# Mutating a minibinder against Brachyspira CinA

The target is the competence damaged protein CinA from Brachyspira, possibly a single domain of it: MDRIKVKSQNVVKLLIEKKLKITSAESCTGGLFSSYITSVSGSSECFEGSFVTYSNRIKNKMIGVKEETLLKYGAVSEECVLEMAENSKKIMNSDISIAISGIAGPNGGTEDKPVGLVFVCIAAENYIKAYKNIFYGDRDNIRELSVLFALDLVENYIQNL

The starting design is a 63-residue minibinder: RNEIAAGVLIEYPKDENGQPIITAYLFRLDEDGSFVTFQEETYIGDDAQAQLDDLLEEFKALQ

Predicted starting complex, target first:
């Protein structure tokens, strides 16, 4: 069984045991985080839906990321994922939200924002933290590492409650 | 090559005087899919960003 599937099974188990609801706002992962959550039997007890906000326009329109944030910092930024996570959590009325925004490549990187740059944010009750990562690998590796990192954040959060 | 990095977590803490610090955590995956830090670097001062850029390029070359 692949590592992401195993991690997902444990995360879903913990969410159900603690009676916690999770949502997400995904950009570069395109729904892969939500796909792994829903791949676990019984996940409807902790997951109702999520957002795939692939463009700046949809980040603003669908989940209310400020135009100023997108203009000043870009979609791939700490500032953007903080808003993505907080706003999606509020809209879905979830206990936890995961936001992911980054550059999976092979194109789209710059010197300042290279391919592999991915921000992941976890938002929960009275807790929010964004993480800046440079992941190594091809497009699929970067997307999968982003999902694994997000799952690990959720697992660690629940285990430290 | 002695180490294969899955990625680098980068933080920008401040010291007790409010001066910026860059901390880089290089991690790999274990067999269970957990992230394991195998190297931690701290860069302080005017050349901290250049030092981080050098680290990132070094590990990119090892991949």
């Amino acid at each position: 069984m692949d590592r992401i599937k195993v991690k997902s099974q444990n995360v879903v188990k913990l969410l159900i045991e603690k009676k916690l609801k999770i949502t997400s706002a995904e950009s570069c992962t395109g729904g892969l985080f939500s796909s792994y959550i829903t791949s676990v039997s019984g996940s409807s007890e902790c997951f109702e839906g999520s957002f795939v906000t692939y463009s700046n326009r949809i980040k603003n329109k669908m989940i209310g990321v400020k135009e100023e944030t997108l203009l000043k910092y870009g979609a791939v930024s700490e500032e953007c994922v903080l808003e993505m996570a907080e706003n999606s959590k509020k809209i879905m009325n979830s206990d936890i939200s995961i936001a992911i925004s980054g550059i999976a490549g092979p194109n789209g990187g710059t010197e300042d924002k290279p391919v592999g740059l991915v921000f992941v944010c976890i938002a929960a009750e009275n807790y929010i933290k964004a993480y800046k990562n440079i992941f190594y690998g091809d497009r699929d590796n970067i997307r999968e590492l982003s999902v694994l990192f997000a799952l690990d954040l959720v697992e660690n959060y629940i285990q430290n409650l | 090559r002695n180490e294969i990095a899955a990625g680098v977590l980068i933080e920008y803490p401040k010291d007790e005087n409010g001066q910026p610090i860059i901390t880089a955590y290089l991690f790999r995956l274990d067999e269970d899919g957990s992230f394991v830090t195998f190297q931690e670097e701290t860069y302080i001062g005017d050349d901290a960003q250049a030092q981080l850029d050098d680290l990132l390029e070094e590990f990119k070359a090892l991949q």

The binder's first strand pairs with a target strand, making backbone hydrogen bonds to Lys132, Ile134 and Tyr136. Its second and third strands meet the target's helices around Arg3, Lys7 and Leu145 to Asp152, while its own helix lies against target Ile134 and Tyr136. The structures and binding effects described here, however plausible, are computed rather than measured.

## 1. p.Pro13Asp + p.Phe27Gln

Binder Pro13, in the first strand, has no persistent target contact, while Phe27, in the second, rests on target Phe135. Swap in p.Pro13Asp + p.Phe27Gln and the predicted binding is stronger, so both mutations are carried forward.

Asp13 makes no steady contact, and Gln27 only grazes target Asn133 and Phe149. Binder Phe35, however, now reaches target Phe135 and Leu145. Removing one ring may let another settle, though neither mutation is tested alone.

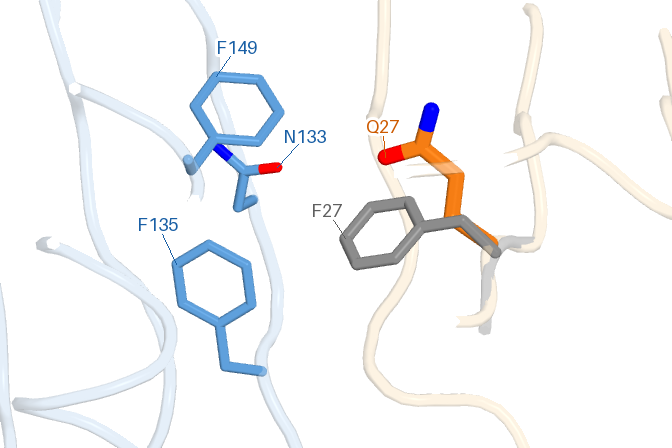
Close-up of p.Phe27Gln, with the old side chain gray, the new one orange, and target Asn133, Phe135 and Phe149 blue. These views use one predicted model apiece and draw its polar contacts as dashes; the discussion ignores those that don't recur across predictions.

## 2. p.Asp30Glu

Binder Asp30, in the second strand, hydrogen-bonds through its backbone to target Arg3. The candidate containing p.Asp30Glu is predicted to bind about as tightly as the best design so far, which stays. Glu30 keeps that bond, which presumably asks little of the side chain.

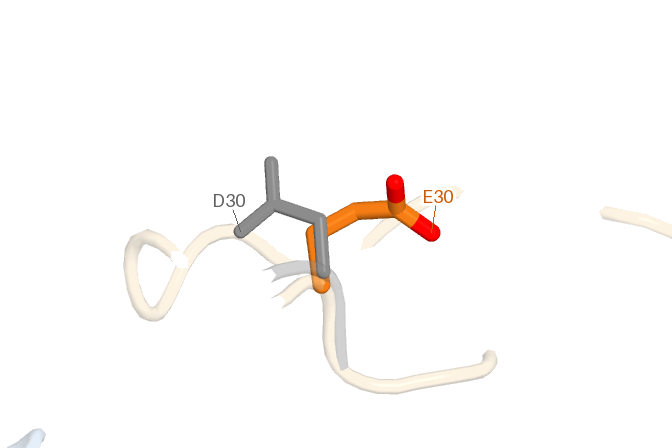
Close-up of p.Asp30Glu, with no target residue near enough to draw.

## 3. p.Ile10Tyr

In the first strand, binder Ile10 pairs its backbone with target Lys132 and packs against it. The prediction for p.Ile10Tyr is a much worse binder. Tyr10 keeps both interactions and also reaches target Asn133 and Ile134, so the contacts do not explain the loss. The ring may fit poorly here.

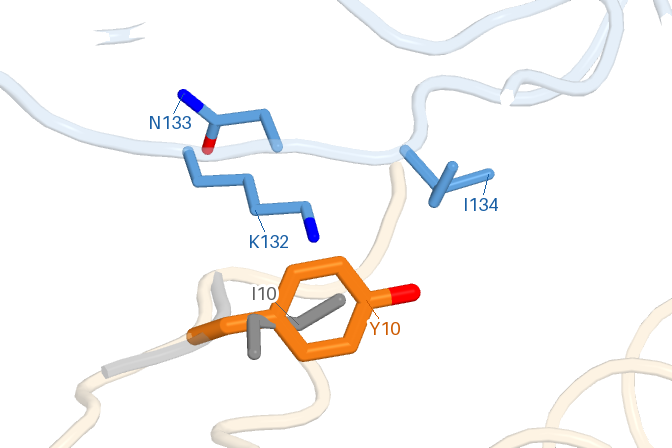
Close-up of p.Ile10Tyr with target Lys132, Asn133 and Ile134.

## 4. p.Gly7Met + p.Ser34Asn

Binder Gly7, in the first strand, skims target Ile134, Phe135 and Tyr136; Ser34, in the third, hydrogen-bonds to target Lys7. Introduced together, these mutations lower the predicted affinity.

Met7 presses on target Asn133, Phe135 and Phe149, and Asn34 keeps the Lys7 bond, but binder Phe35 loses its backbone bond to target Asp152. Methionine may crowd the interface, though its effect is not isolated.

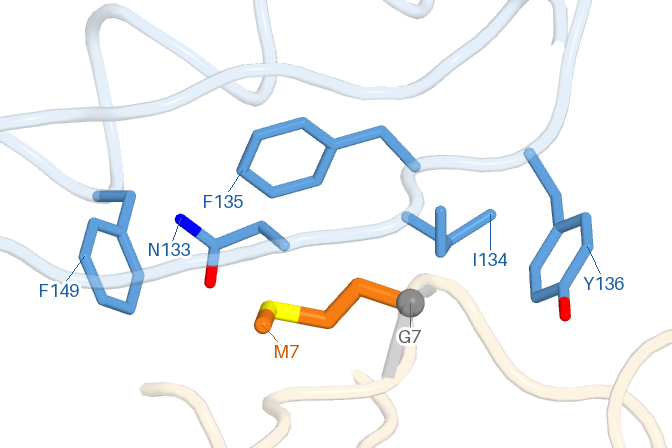
Close-up of p.Gly7Met with target Asn133, Ile134, Phe135, Tyr136 and Phe149.

## 5. p.Glu31Val

Binder Glu31 sits in a loop, just brushing target Arg3. With p.Glu31Val swapped in, modelled binding matches the best design so far. Valine makes equally little contact, which suggests a peripheral position.

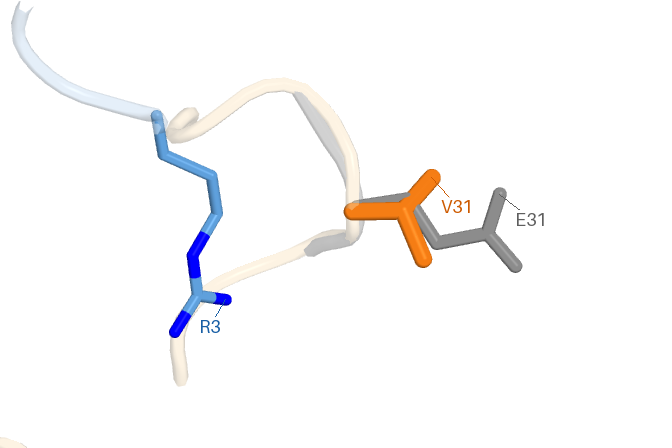
Close-up of p.Glu31Val with target Arg3.

## 6. p.Glu31Arg

This mutation reverses the charge of the same glutamate beside target Arg3. The sequence carrying it is expected to bind about as tightly as before. Arg31 also only brushes Arg3, so charge seems unimportant here.

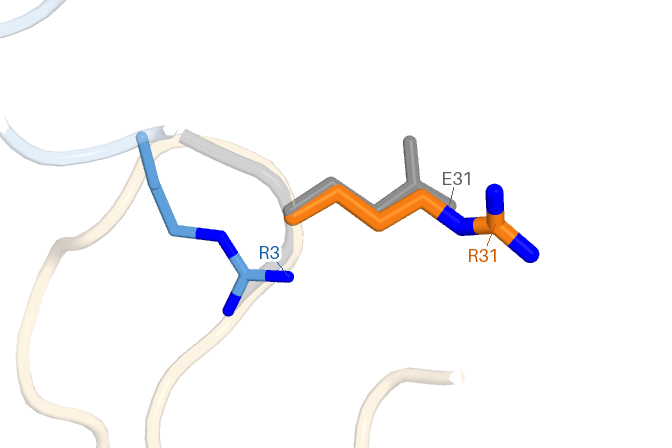
Close-up of p.Glu31Arg with target Arg3.

## 7. p.Ile10Lys

Binder Ile10, the partner of target Lys132, now becomes lysine. This candidate is computed to be a far poorer binder. Lys10 loses the backbone pairing and scarcely reaches target Glu78 and Lys132. Lysine favors strands less than isoleucine does, and like charges may repel.

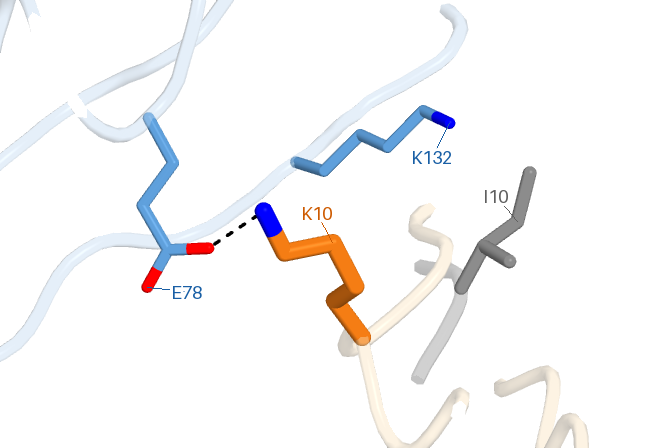
Close-up of p.Ile10Lys with target Glu78 and Lys132, the old binder superimposed on the new pose.

## 8. p.Glu11Arg

Binder Glu11, in the first strand, forms a salt bridge with target Lys129. Introducing p.Glu11Arg leaves predicted affinity essentially conserved. Arg11 has no lasting target contact, so the bridge probably contributes little, as is common for ion pairs exposed to water.

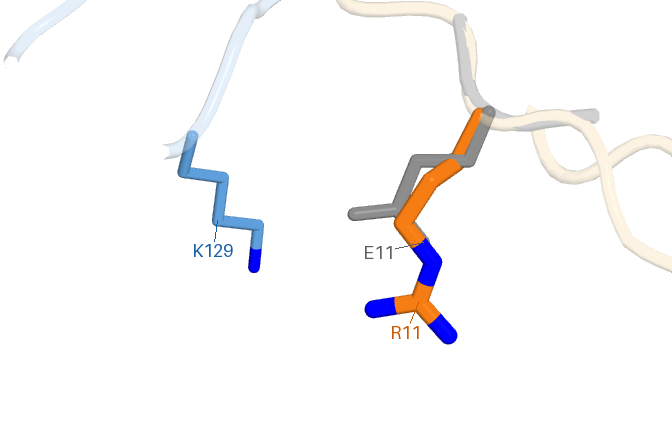
Close-up of p.Glu11Arg with target Lys129.

## 9. p.Phe35Arg

From the third strand, binder Phe35 nestles among target Phe135, Leu145, Leu148 and Phe149. Swap in p.Phe35Arg and the modelled binding weakens. Arg35 gains a salt bridge to target Asp152 but keeps only Phe149 from that cluster, and binder Ser34 loses its bond to target Lys7. The ion pair apparently cannot replace hydrophobic burial.

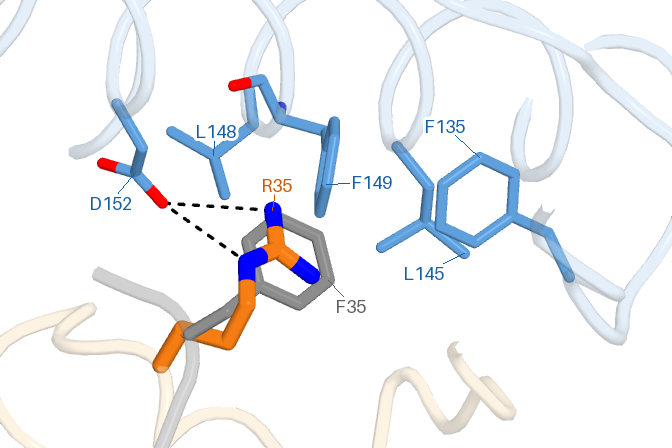
Close-up of p.Phe35Arg with target Phe135, Leu145, Leu148, Phe149 and Asp152.

## 10. p.Ala6Met + p.Val8Asn

In the first strand, binder Ala6 pairs with target Tyr136 and touches Leu145; binder Val8 pairs with target Ile134 and leans on Tyr136. The sequence containing both mutations is predicted to bind far more loosely.

Those contacts survive, and Asn8 adds a hydrogen bond to Tyr136, but binder Phe35 leaves target Leu145. Losing a nonpolar, strand-favoring valine is a plausible cost, although methionine may share the blame.

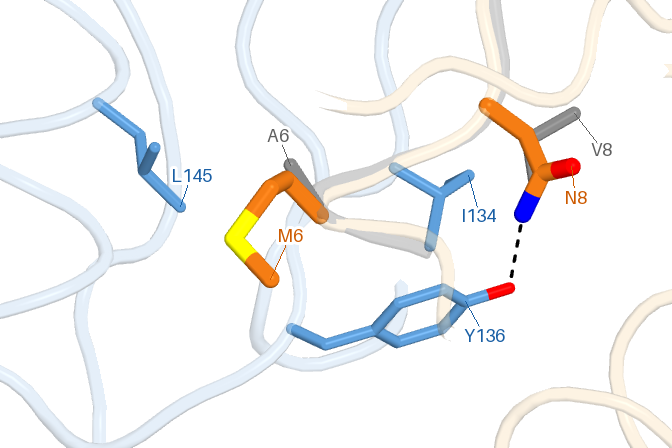
Close-up of p.Ala6Met + p.Val8Asn with target Ile134, Tyr136 and Leu145.

## 11. p.Phe59Glu

Phe59, on the binder's helix, lies against target Tyr136. The prediction for p.Phe59Glu is a better binder, and it becomes the best design so far. Glu59 still lies against Tyr136, so the contacts offer no explanation. A polar side chain may better suit a partly exposed position.

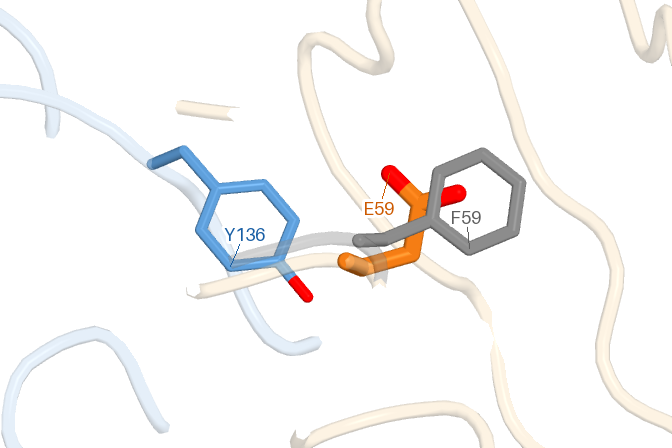
Close-up of p.Phe59Glu with target Tyr136.

## 12. p.Gly7Ala + p.Ser34Asn

Binder Gly7 skims the target strand, and Ser34 by now hydrogen-bonds to target Lys7 and Asp152. Introduced together, these mutations leave computed affinity about level and are not kept.

Ala7 touches target Phe135, while Asn34 bonds only to Lys7. Candidate 4 also carried Asn34, so its loss probably came from methionine's bulk, although the backgrounds differ at position 59.

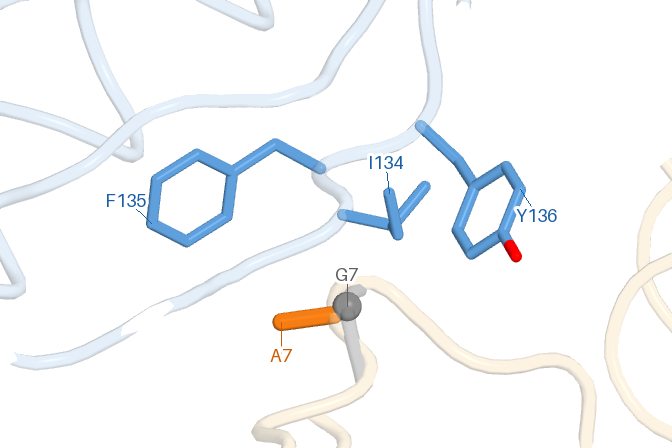
Close-up of p.Gly7Ala with target Ile134, Phe135 and Tyr136.

## 13. p.Asp30Lys

Binder Asp30 still holds target Arg3 through its backbone. Swap in p.Asp30Lys and predicted binding hardly moves. The bond survives charge reversal, again suggesting that the side chain matters little.

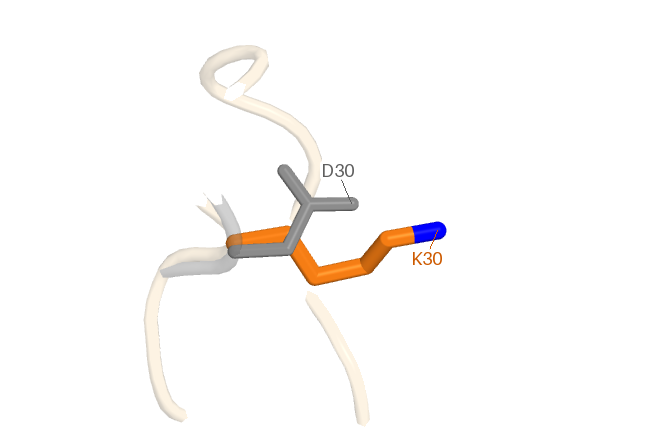
Close-up of p.Asp30Lys, with no target residue near enough to draw.

## 14. p.Ala6Ile

Binder Ala6 pairs with target Tyr136 and touches Leu145. The candidate containing p.Ala6Ile is modelled as binding about equally tightly. Ile6 keeps both contacts, while binder Leu29 and Phe35 lose theirs with Leu145, so the larger side chain may simply redistribute the packing.

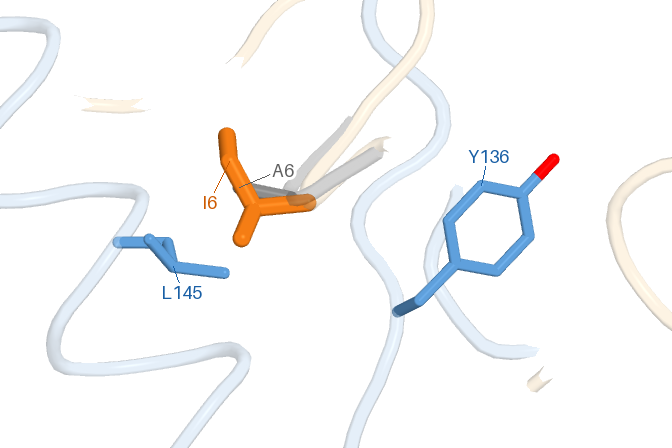
Close-up of p.Ala6Ile with target Tyr136 and Leu145.

## 15. p.Ala5Trp

Binder Ala5, in the loop before the first strand, sits against target Tyr136. With p.Ala5Trp, the expectation is a much worse binder. Trp5 still meets Tyr136, and binder Ala6 loses target Leu145, but neutral candidates lose that contact too. The contacts leave the cause unclear; the indole may be too bulky.

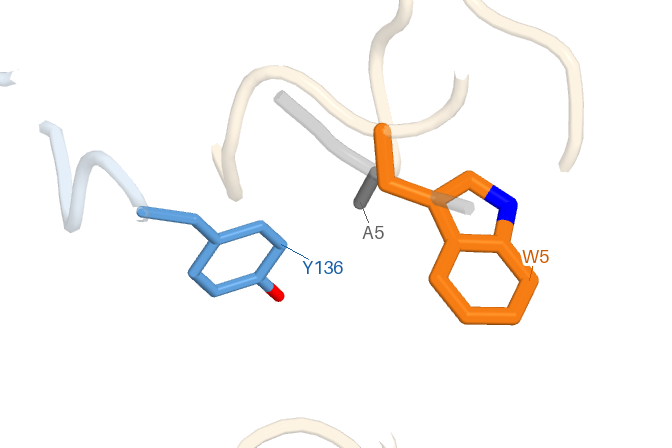
Close-up of p.Ala5Trp with target Tyr136.

## 16. p.Glu59Gln

Binder Glu59 rests on target Tyr136. Introducing its uncharged counterpart, glutamine, roughly preserves predicted affinity, and glutamate stays. Gln59 makes the same contact, so the advantage over phenylalanine probably does not depend on negative charge.

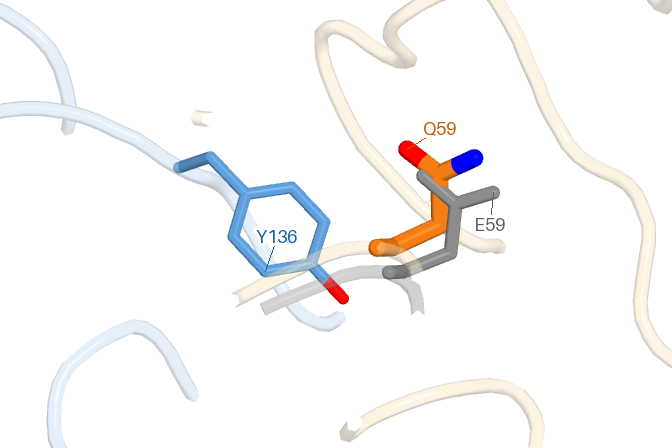
Close-up of p.Glu59Gln with target Tyr136.

## 17. p.Ile10Val + p.Leu56Glu

Binder Ile10 packs against target Lys132, and Leu56, on the binder's helix, against target Ile134. Swap in both mutations and predicted binding is weaker. Val10 keeps the backbone pairing without the packing, and Glu56 only grazes target Ile134 and Tyr136. Lost nonpolar contact at either position could be responsible.

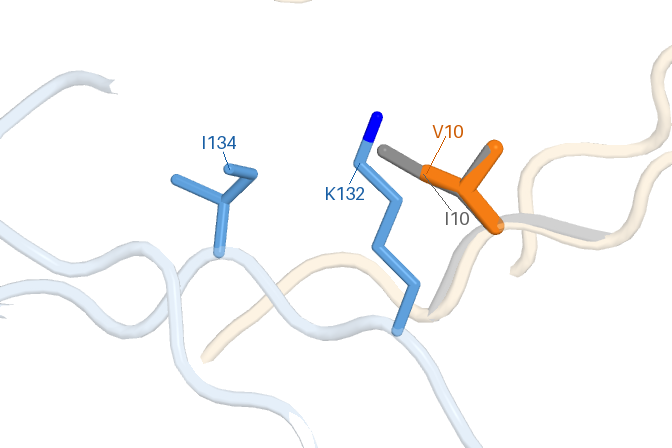
Close-up of p.Ile10Val with target Lys132 and Ile134.

## 18. p.Gly7Ile + p.Ser34Arg

Binder Gly7 lies lightly along the target strand, and Ser34 bonds to target Lys7 and Asp152. The sequence containing both mutations is expected to bind more loosely.

Ile7 contacts target Asn133, Phe135 and Phe149, while binder Phe35 loses Phe135 and its backbone bond to Asp152. Arg34 forms a salt bridge with target Glu155 but sits near the positive Lys7. Crowding, repulsion or both may be at work.

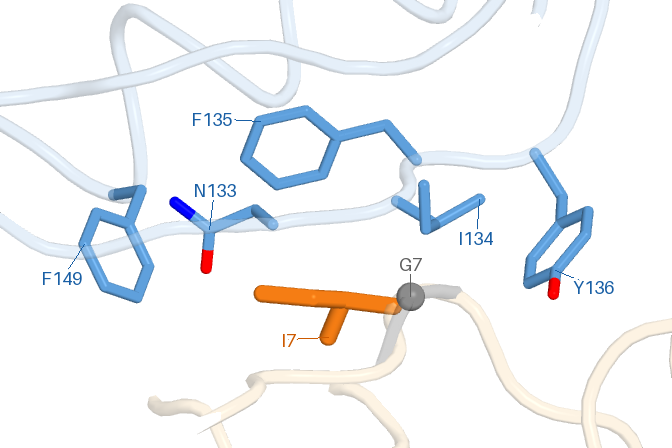
Close-up of p.Gly7Ile with target Asn133, Ile134, Phe135, Tyr136 and Phe149.

## What this target wants from a binder

The best design overall is candidate 11, carrying p.Pro13Asp + p.Phe27Gln + p.Phe59Glu. It is predicted to bind far better than the start, with a confidently modelled interface.

Its sequence is: RNEIAAGVLIEYDKDENGQPIITAYLQRLDEDGSFVTFQEETYIGDDAQAQLDDLLEEEKALQ

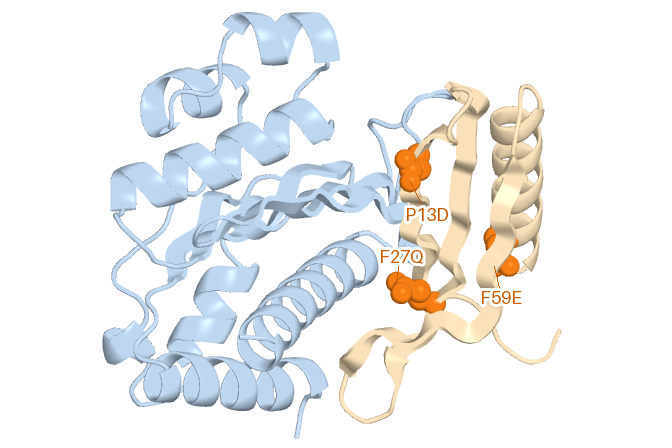
The final complex, with the target pale blue, the binder pale orange and the side chains that differ from the start as orange spheres.

The predictions favor a binder strand whose positions 6, 8 and 10 pair with target Tyr136, Ile134 and Lys132, together with Phe35 seated among target Phe135, Leu145, Leu148 and Phe149. They prefer isoleucine at binder position 10 and a polar glutamate or glutamine at 59. On the less certain evidence of paired mutations, they also favor glycine or alanine at 7, nonpolar Val8 and Leu56, and Asp13 with Gln27.

Binder positions 11, 30 and 31 tolerate charge reversal, and position 6 accepts isoleucine. The predictions argue against tryptophan at 5, tyrosine or lysine at 10, arginine at 35 and probably bulk at 7. Throughout, preserving the strand pairing and hydrophobic fit appears to matter more than adding contacts or salt bridges.